Client: The target is a DUF721 domain-containing protein from a Saprospiraceae bacterium: MLKDRNEQTLKEILLQVINTPQLKDKYLLMSIKDAWKKCFGPTIQQYTTDIKFRAGALTVTINSAPLRHELTLNKEKIITIMNETLNDNCIKTVNVY

The starting minibinder is: SRRERRVFREIRRVVDRFDREVRDSDLDDDALRELLRAIDDLKRPLRRGNIDAVIDAIHGLLAILERIRRRRRRRR

Structure prediction before any mutation:
Amino acid sequence: MLKDRNEQTLKEILLQVINTPQLKDKYLLMSIKDAWKKCFGPTIQQYTTDIKFRAGALTVTINSAPLRHELTLNKEKIITIMNETLNDNCIKTVNVY
Amino acid sequence: SRRERRVFREIRRVVDRFDREVRDSDLDDDALRELLRAIDDLKRPLRRGNIDAVIDAIHGLLAILERIRRRRRRRR
Repeated sequence: MLKDRNEQTLKEILLQVINTPQLKDKYLLMSIKDAWKKCFGPTIQQYTTDIKFRAGALTVTINSAPLRHELTLNKEKIITIMNETLNDNCIKTVNVY
Repeated sequence: SRRERRVFREIRRVVDRFDREVRDSDLDDDALRELLRAIDDLKRPLRRGNIDAVIDAIHGLLAILERIRRRRRRRR
């Protein structure tokens, strides 16, 4: 007997909402913020004071000079890990301030 | 703007469809109550045009659905 997969059908309905032009970019930014927390954990999140995303450029503001330096040295790794977590090759560059 | 008003009308249409599909779903009572409460929390932001609050609520709904999906798979 095939299972009723109504939770999957319900998900598809909600995805129609976030594909509207006005919401798509805002939802992508929220997804990026969630991925940042997941990939790097609460300690790095604690020092992250701002996250912005525009035209493929992820910009993070870091309130710790040692952490800022370490992240700056690892930009390519950040791009790879974040895009894998998002399952979307949307991040092209990373700026760390 | 007229484009923004159209966008919010379409979102309301989809949310109303989502509400109906949740009520007709095979989910258990706890999952239904959780989803319907979250849908109700969407109504005020939609009426007021608060797009950031709408996005937050939709993200929450998707998280609830994913939790329900994981729970149903584990019991098998």

Where do they meet?

Consultant: Binder helices 1 and 3 cover a largely hydrophobic target surface that includes Leu10, Ile13, Leu14, Val17, Leu23, Tyr27 and Met30, with charged Glu7, Lys11, Lys26 and Asp34 nearby. All structures and binding effects here are computed, not measured. Mutations are always in the binder, and each variant is compared with the template, the best design so far.

Client: What does Glu4→Arg/Val22→Met/Asp26→His do?

Consultant: Predicted binding is greatly reduced, with no reliable pose. Glu4 and Asp26 only graze the target, while Val22 rests on its Leu10. Methionine might crowd that spot, but the effects are inseparable.

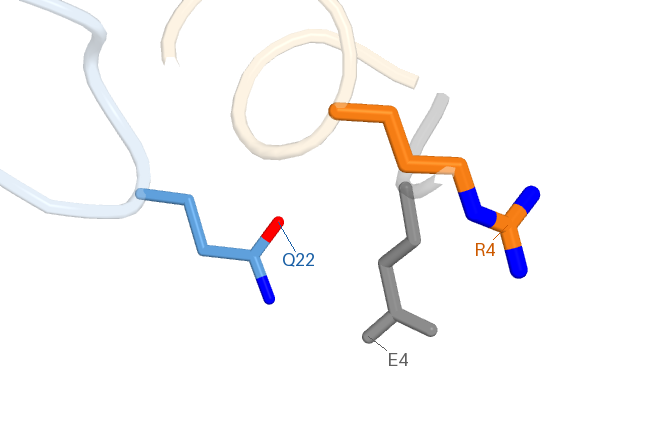
Glu4→Arg overlaid on the template pose near target Gln22, with the old side chain gray, the new orange and target residues blue. These views use one predicted model apiece and draw its polar contacts as dashes; the description keeps to bonds found in a majority of the models.

Client: And Phe18→Leu/Ala31→Thr/His59→Phe?

Consultant: It scores below the template, and its placement is uncertain. Phe18 covers target Leu10, Ile13 and Leu14, and His59 hydrogen-bonds to target Tyr27 and Asp34. Ala31 lies in helix 2, off the interface. Any of the three could be responsible.

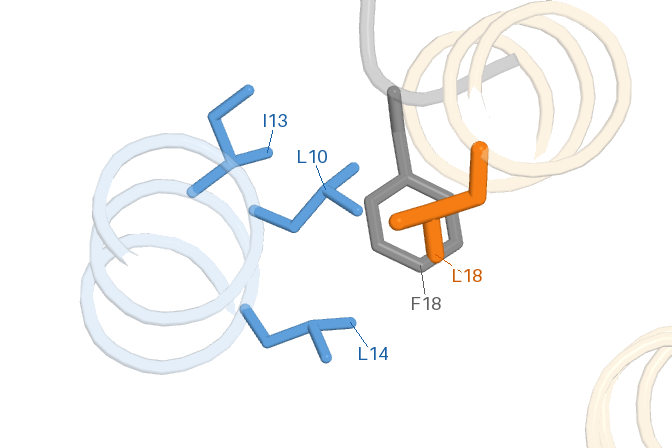
Phe18→Leu with target Leu10, Ile13 and Leu14.

Client: What about Phe18→Trp/Ile51→Tyr?

Consultant: The modelled interaction gets weaker, with no dependable pose. Ile51, early in helix 3, lies against target Leu23 and Lys26. Both replacements add bulk at existing contacts, perhaps more than fits.

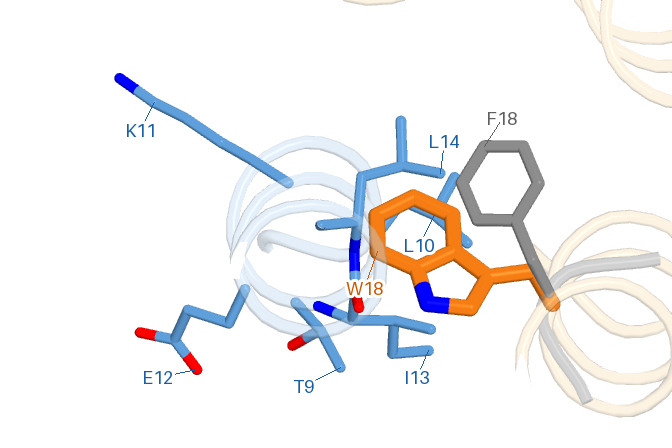
Phe18→Trp overlaid near target Leu10, Ile13 and Leu14.

Client: Ser25→Gly alone?

Consultant: That is predicted to be very harmful, leaving the docking unresolved. Ser25 touches target Asn6 from the loop after helix 1. So small a contact hardly explains it; glycine may loosen the loop.

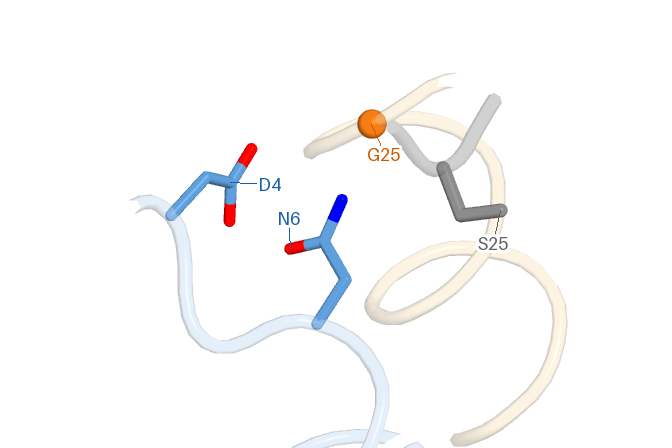
Ser25→Gly overlaid near target Asp4 and Asn6.

Client: How does Asp26→Tyr/Leu27→Tyr/Arg69→Gly fare?

Consultant: It is predicted to bind more weakly, without a settled pose. Large rings replace loop residues that only brush the target. Glycine removes the side chain meeting target Glu7 and may destabilize helix 3.

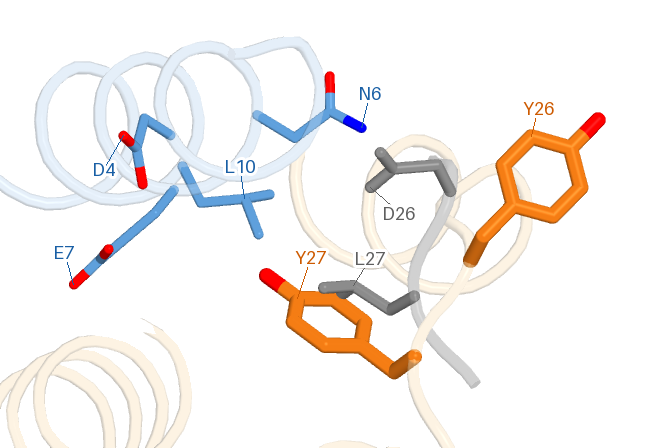
Asp26→Tyr and Leu27→Tyr with target Asn6, Glu7 and Leu10.

Client: Leu62→Met/Ala63→Gln/Arg76→Gln?

Consultant: Predicted binding is improved, and this becomes the template. In helix 3, flexible Met62 keeps leucine's contacts with target Lys11 and Leu14 and trades Tyr27 for Leu15. Gln63 just reaches target Asp34, and Gln76 removes a positive charge near target Lys3. Better packing and less repulsion may both contribute.

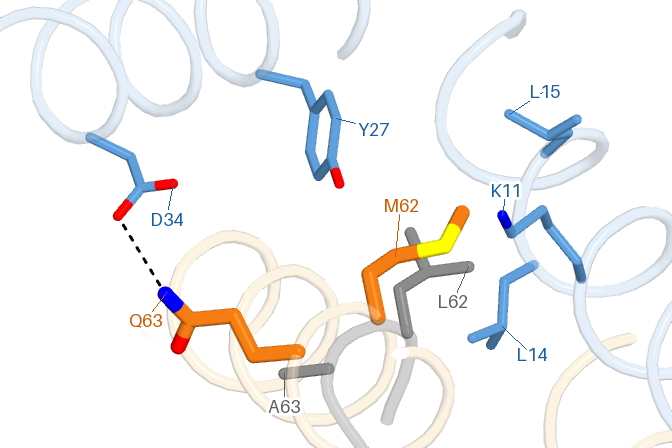
Leu62→Met and Ala63→Gln with target Lys11, Leu14, Leu15, Tyr27 and Asp34.

Client: Asp52→Gln/His59→Arg?

Consultant: This scores far below the new template, with no trustworthy pose. Neutral glutamine cannot keep Asp52's salt bridge to target Lys26, and arginine replaces a ring lying on target Tyr27 and Met30.

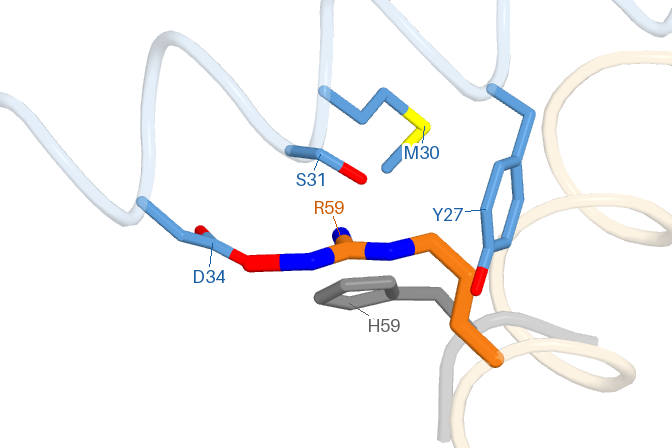
His59→Arg with target Tyr27, Met30, Ser31 and Asp34.

Client: What happens with Val22→Gln/Ile55→Met/Gln63→Asn?

Consultant: The modelled interaction gets much weaker, and the docking is unclear. Glutamine puts a polar group where Val22 meets target Leu10. Methionine may fit poorly where Ile55 nestles among target Leu23, Lys26, Tyr27 and Met30.

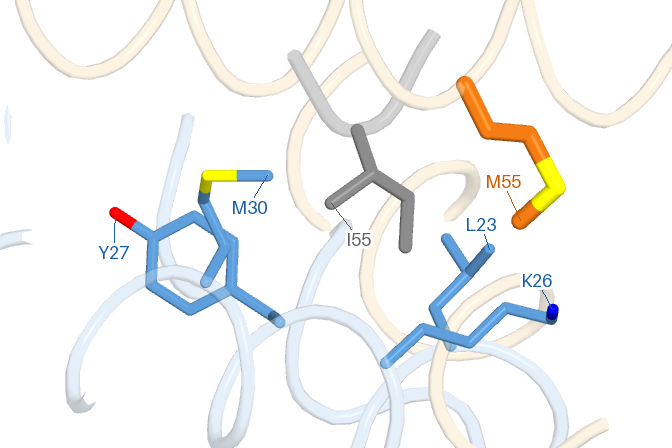
Ile55→Met overlaid near target Leu23, Lys26, Tyr27 and Met30.

Client: And Ile51→Thr/Ile58→Gly?

Consultant: The pair is predicted to be very harmful, and no convincing pose emerges. Both remove hydrophobic surface, which faces target Leu23 and Val17 respectively. Glycine may also weaken helix 3.

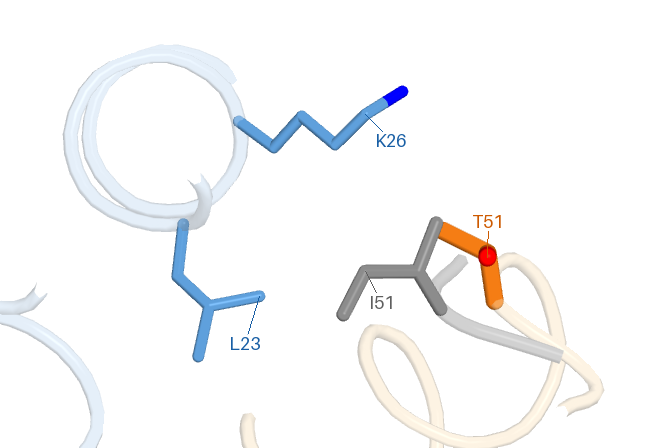
Ile51→Thr overlaid near target Leu23 and Lys26.

Client: Leu27→Asn by itself?

Consultant: Predicted binding is sharply reduced, with the placement in doubt. Leu27 only skims target Glu7 and Leu10, so contacts explain little. It may help anchor the binder's own loop.

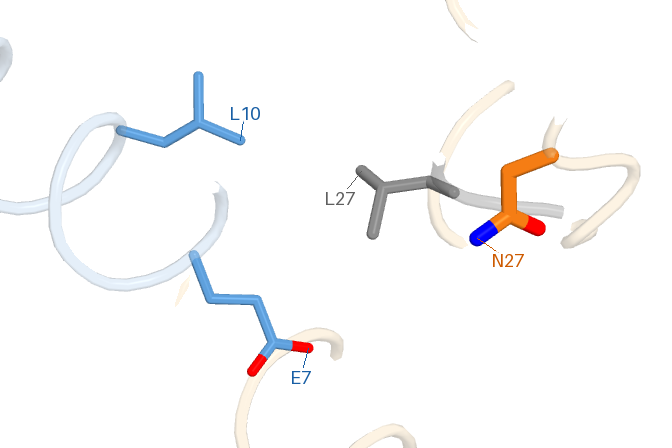
Leu27→Asn overlaid near target Glu7 and Leu10.

Client: How about Arg17→Leu/Glu21→Val/His59→Arg?

Consultant: It is predicted to bind far more weakly, without a reliable pose. Arg17 and Glu21 lean on target Ile13 from helix 1. Arg59 appears in another large loss, making it suspect, though it is never isolated.

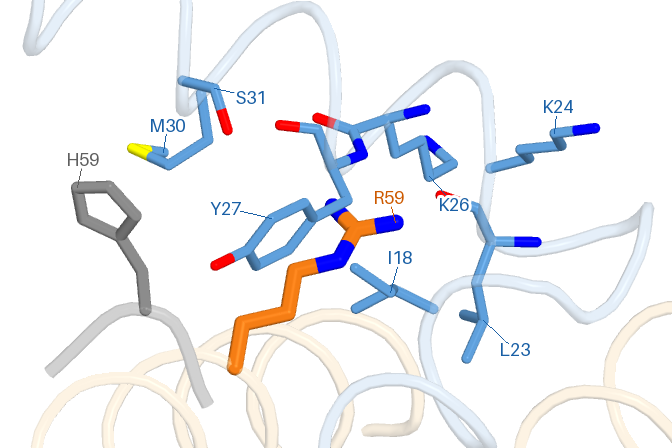
His59→Arg overlaid near target Tyr27, Met30 and Ser31.

Client: Glu21→Ala/Ile55→Val/Leu65→Val?

Consultant: Predicted binding is essentially unchanged, so the template stays. Val55 keeps all of isoleucine's partners, Val65 still meets target Leu10 and Lys11, and Ala21 only grazes the target. New links, from binder Arg17 to target Gln16 and binder Glu66 to target Lys11, may offset the smaller side chains.

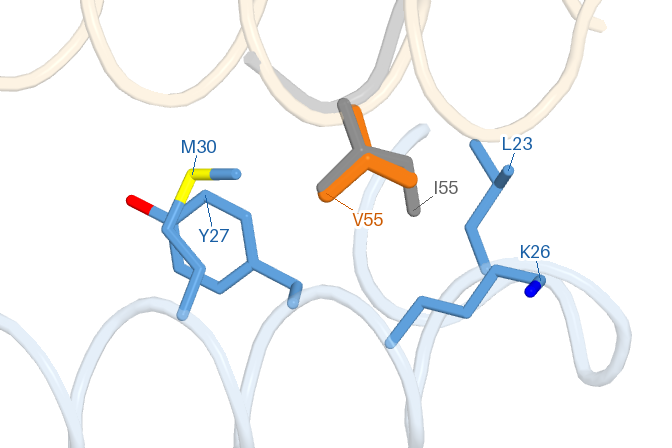
Ile55→Val with target Leu23, Lys26, Tyr27 and Met30.

Client: What does Asp26→Ser do?

Consultant: It is predicted to be harmless but no gain, and is not kept. The template's hydrogen bond from Asp26 to target Asn6 disappears, so that peripheral bond seems dispensable.

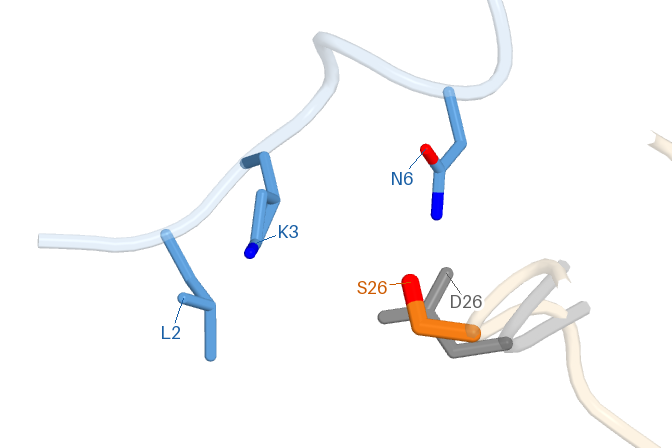
Asp26→Ser with target Leu2, Lys3 and Asn6.

Client: And Ile58→Leu?

Consultant: This is predicted to bind more tightly and becomes the template. Isoleucine touches only target Val17, whereas leucine also reaches Ile18 and Tyr27. Branching farther from the backbone seems to fill this hydrophobic space better, although some contacts elsewhere are lost.

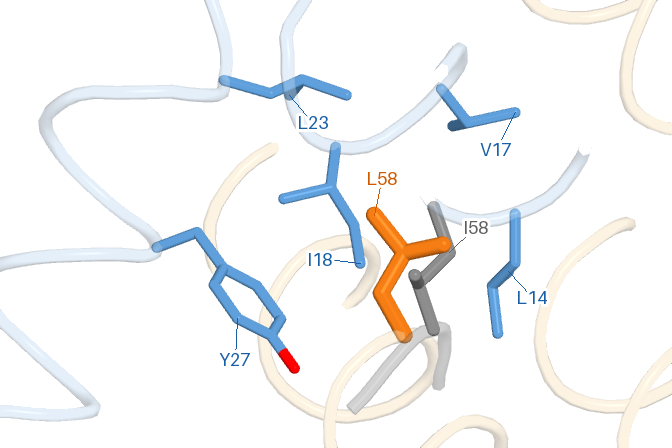
Ile58→Leu with target Leu14, Val17, Ile18, Leu23 and Tyr27.

Client: Ser25→Gly/His59→Phe?

Consultant: It scores far below the template, with no settled pose. Phenylalanine cannot keep His59's hydrogen bond to target Asp34, but Gly25 alone already causes a large predicted loss. Ser25 has no lasting target contact here, which again suggests a role in loop shape.

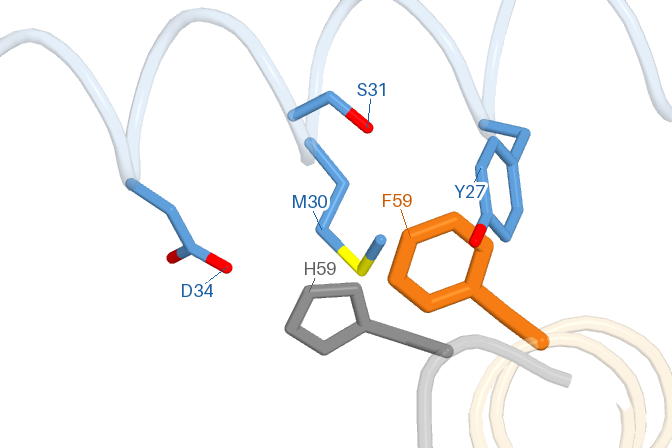
His59→Phe overlaid near target Tyr27, Met30, Ser31 and Asp34.

Client: What about His59→Phe/Glu66→Asp/Arg69→Ala?

Consultant: The modelled interaction gets stronger, and all three enter the template. Phe59 gives up the hydrogen bond but spreads across target Tyr27, Met30, Ser31 and Asp34. Asp66 forms a salt bridge with target Lys11 that Glu66 lacks. Ala69 still touches target Glu7 while removing a positive charge beside that lysine. The credit cannot be divided, but Phe59 evidently can be accommodated.

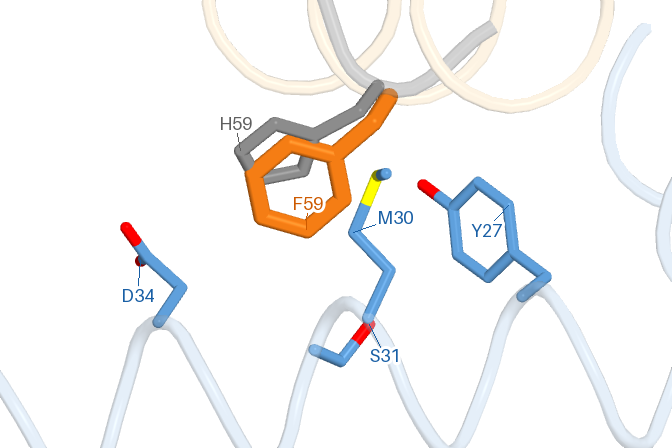
His59→Phe with target Tyr27, Met30, Ser31 and Asp34.

Client: Val7→Glu/Phe18→Leu?

Consultant: Together they are predicted to be helpful, and both are carried forward. In helix 1, glutamate keeps valine's contact with target Gln22 and adds a hydrogen bond. Leu18 retains target Leu10 and Ile13 but lets go of Leu14. Neighboring contacts shift too, so the helix may settle differently.

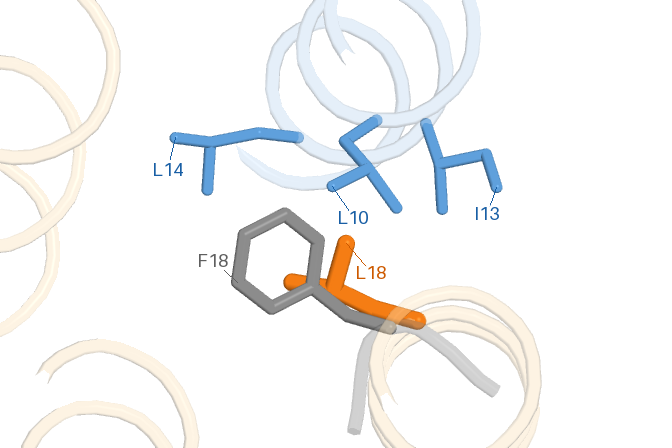
Phe18→Leu with target Leu10, Ile13 and Leu14.

Client: And Leu58→Val?

Consultant: Predicted binding is reduced, so leucine stays. Valine keeps target Ile18 and Tyr27 but exchanges Val17 for Leu14, and binder Val15 also loses target Val17. Like isoleucine, it branches near the backbone and probably fills the space less well.

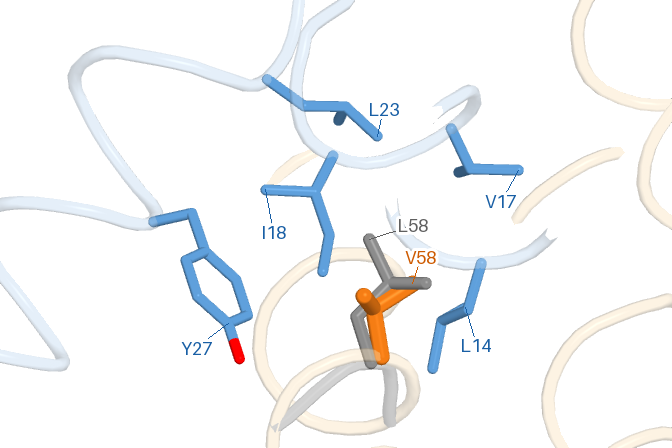
Leu58→Val with target Leu14, Val17, Ile18, Leu23 and Tyr27.

Client: Which design is best overall?

Consultant: The one combining Val7→Glu/Phe18→Leu/Ile58→Leu/His59→Phe/Leu62→Met/Ala63→Gln/Glu66→Asp/Arg69→Ala/Arg76→Gln. It scores far above the start, with a confidently predicted interface.

Its sequence is: SRRERREFREIRRVVDRLDREVRDSDLDDDALRELLRAIDDLKRPLRRGNIDAVIDALFGLMQILDRIARRRRRRQ

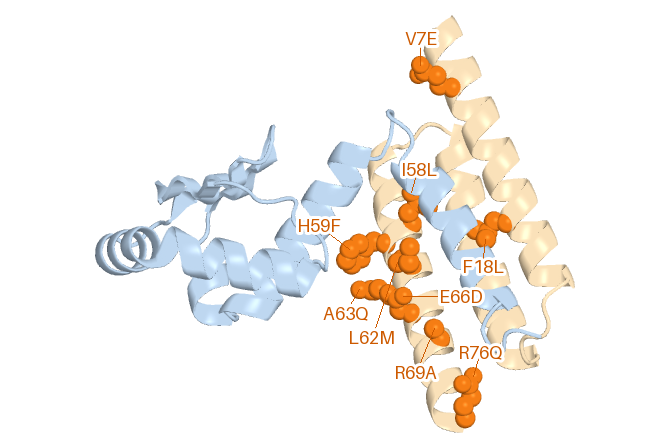
The final complex, with the target pale blue, the binder pale orange and side chains changed from the start as orange spheres.

Client: So what does this target want from a binder?

Consultant: The predictions favor a broad hydrophobic face. On helix 1, Ile11, Val14, Val15, Leu18 and Val22 cover the target from Leu10 to Leu23. On helix 3, Ile51, Ile55, Leu58, Phe59, Leu61, Met62 and Leu65 cover target Leu14, Ile18, Leu23, Tyr27 and Met30. Leucine at 58 has the clearest support, while 55 and 65 appear to tolerate valine.

Around that face, the favored design pairs binder Asp52 with target Lys26, Asp66 with target Lys11 and Arg72 with target Glu7, and its own Glu7 hydrogen-bonds to target Gln22. Neutral residues at 69 and 76 avoid repulsion from target lysines.

The predictions argue against glycine at 25, asparagine at 27 and valine at 58. Less certainly, since they appear only in combinations, they disfavor arginine at 59, glycine in helix 3, bulkier rings at 18 or 51, and replacing Val22.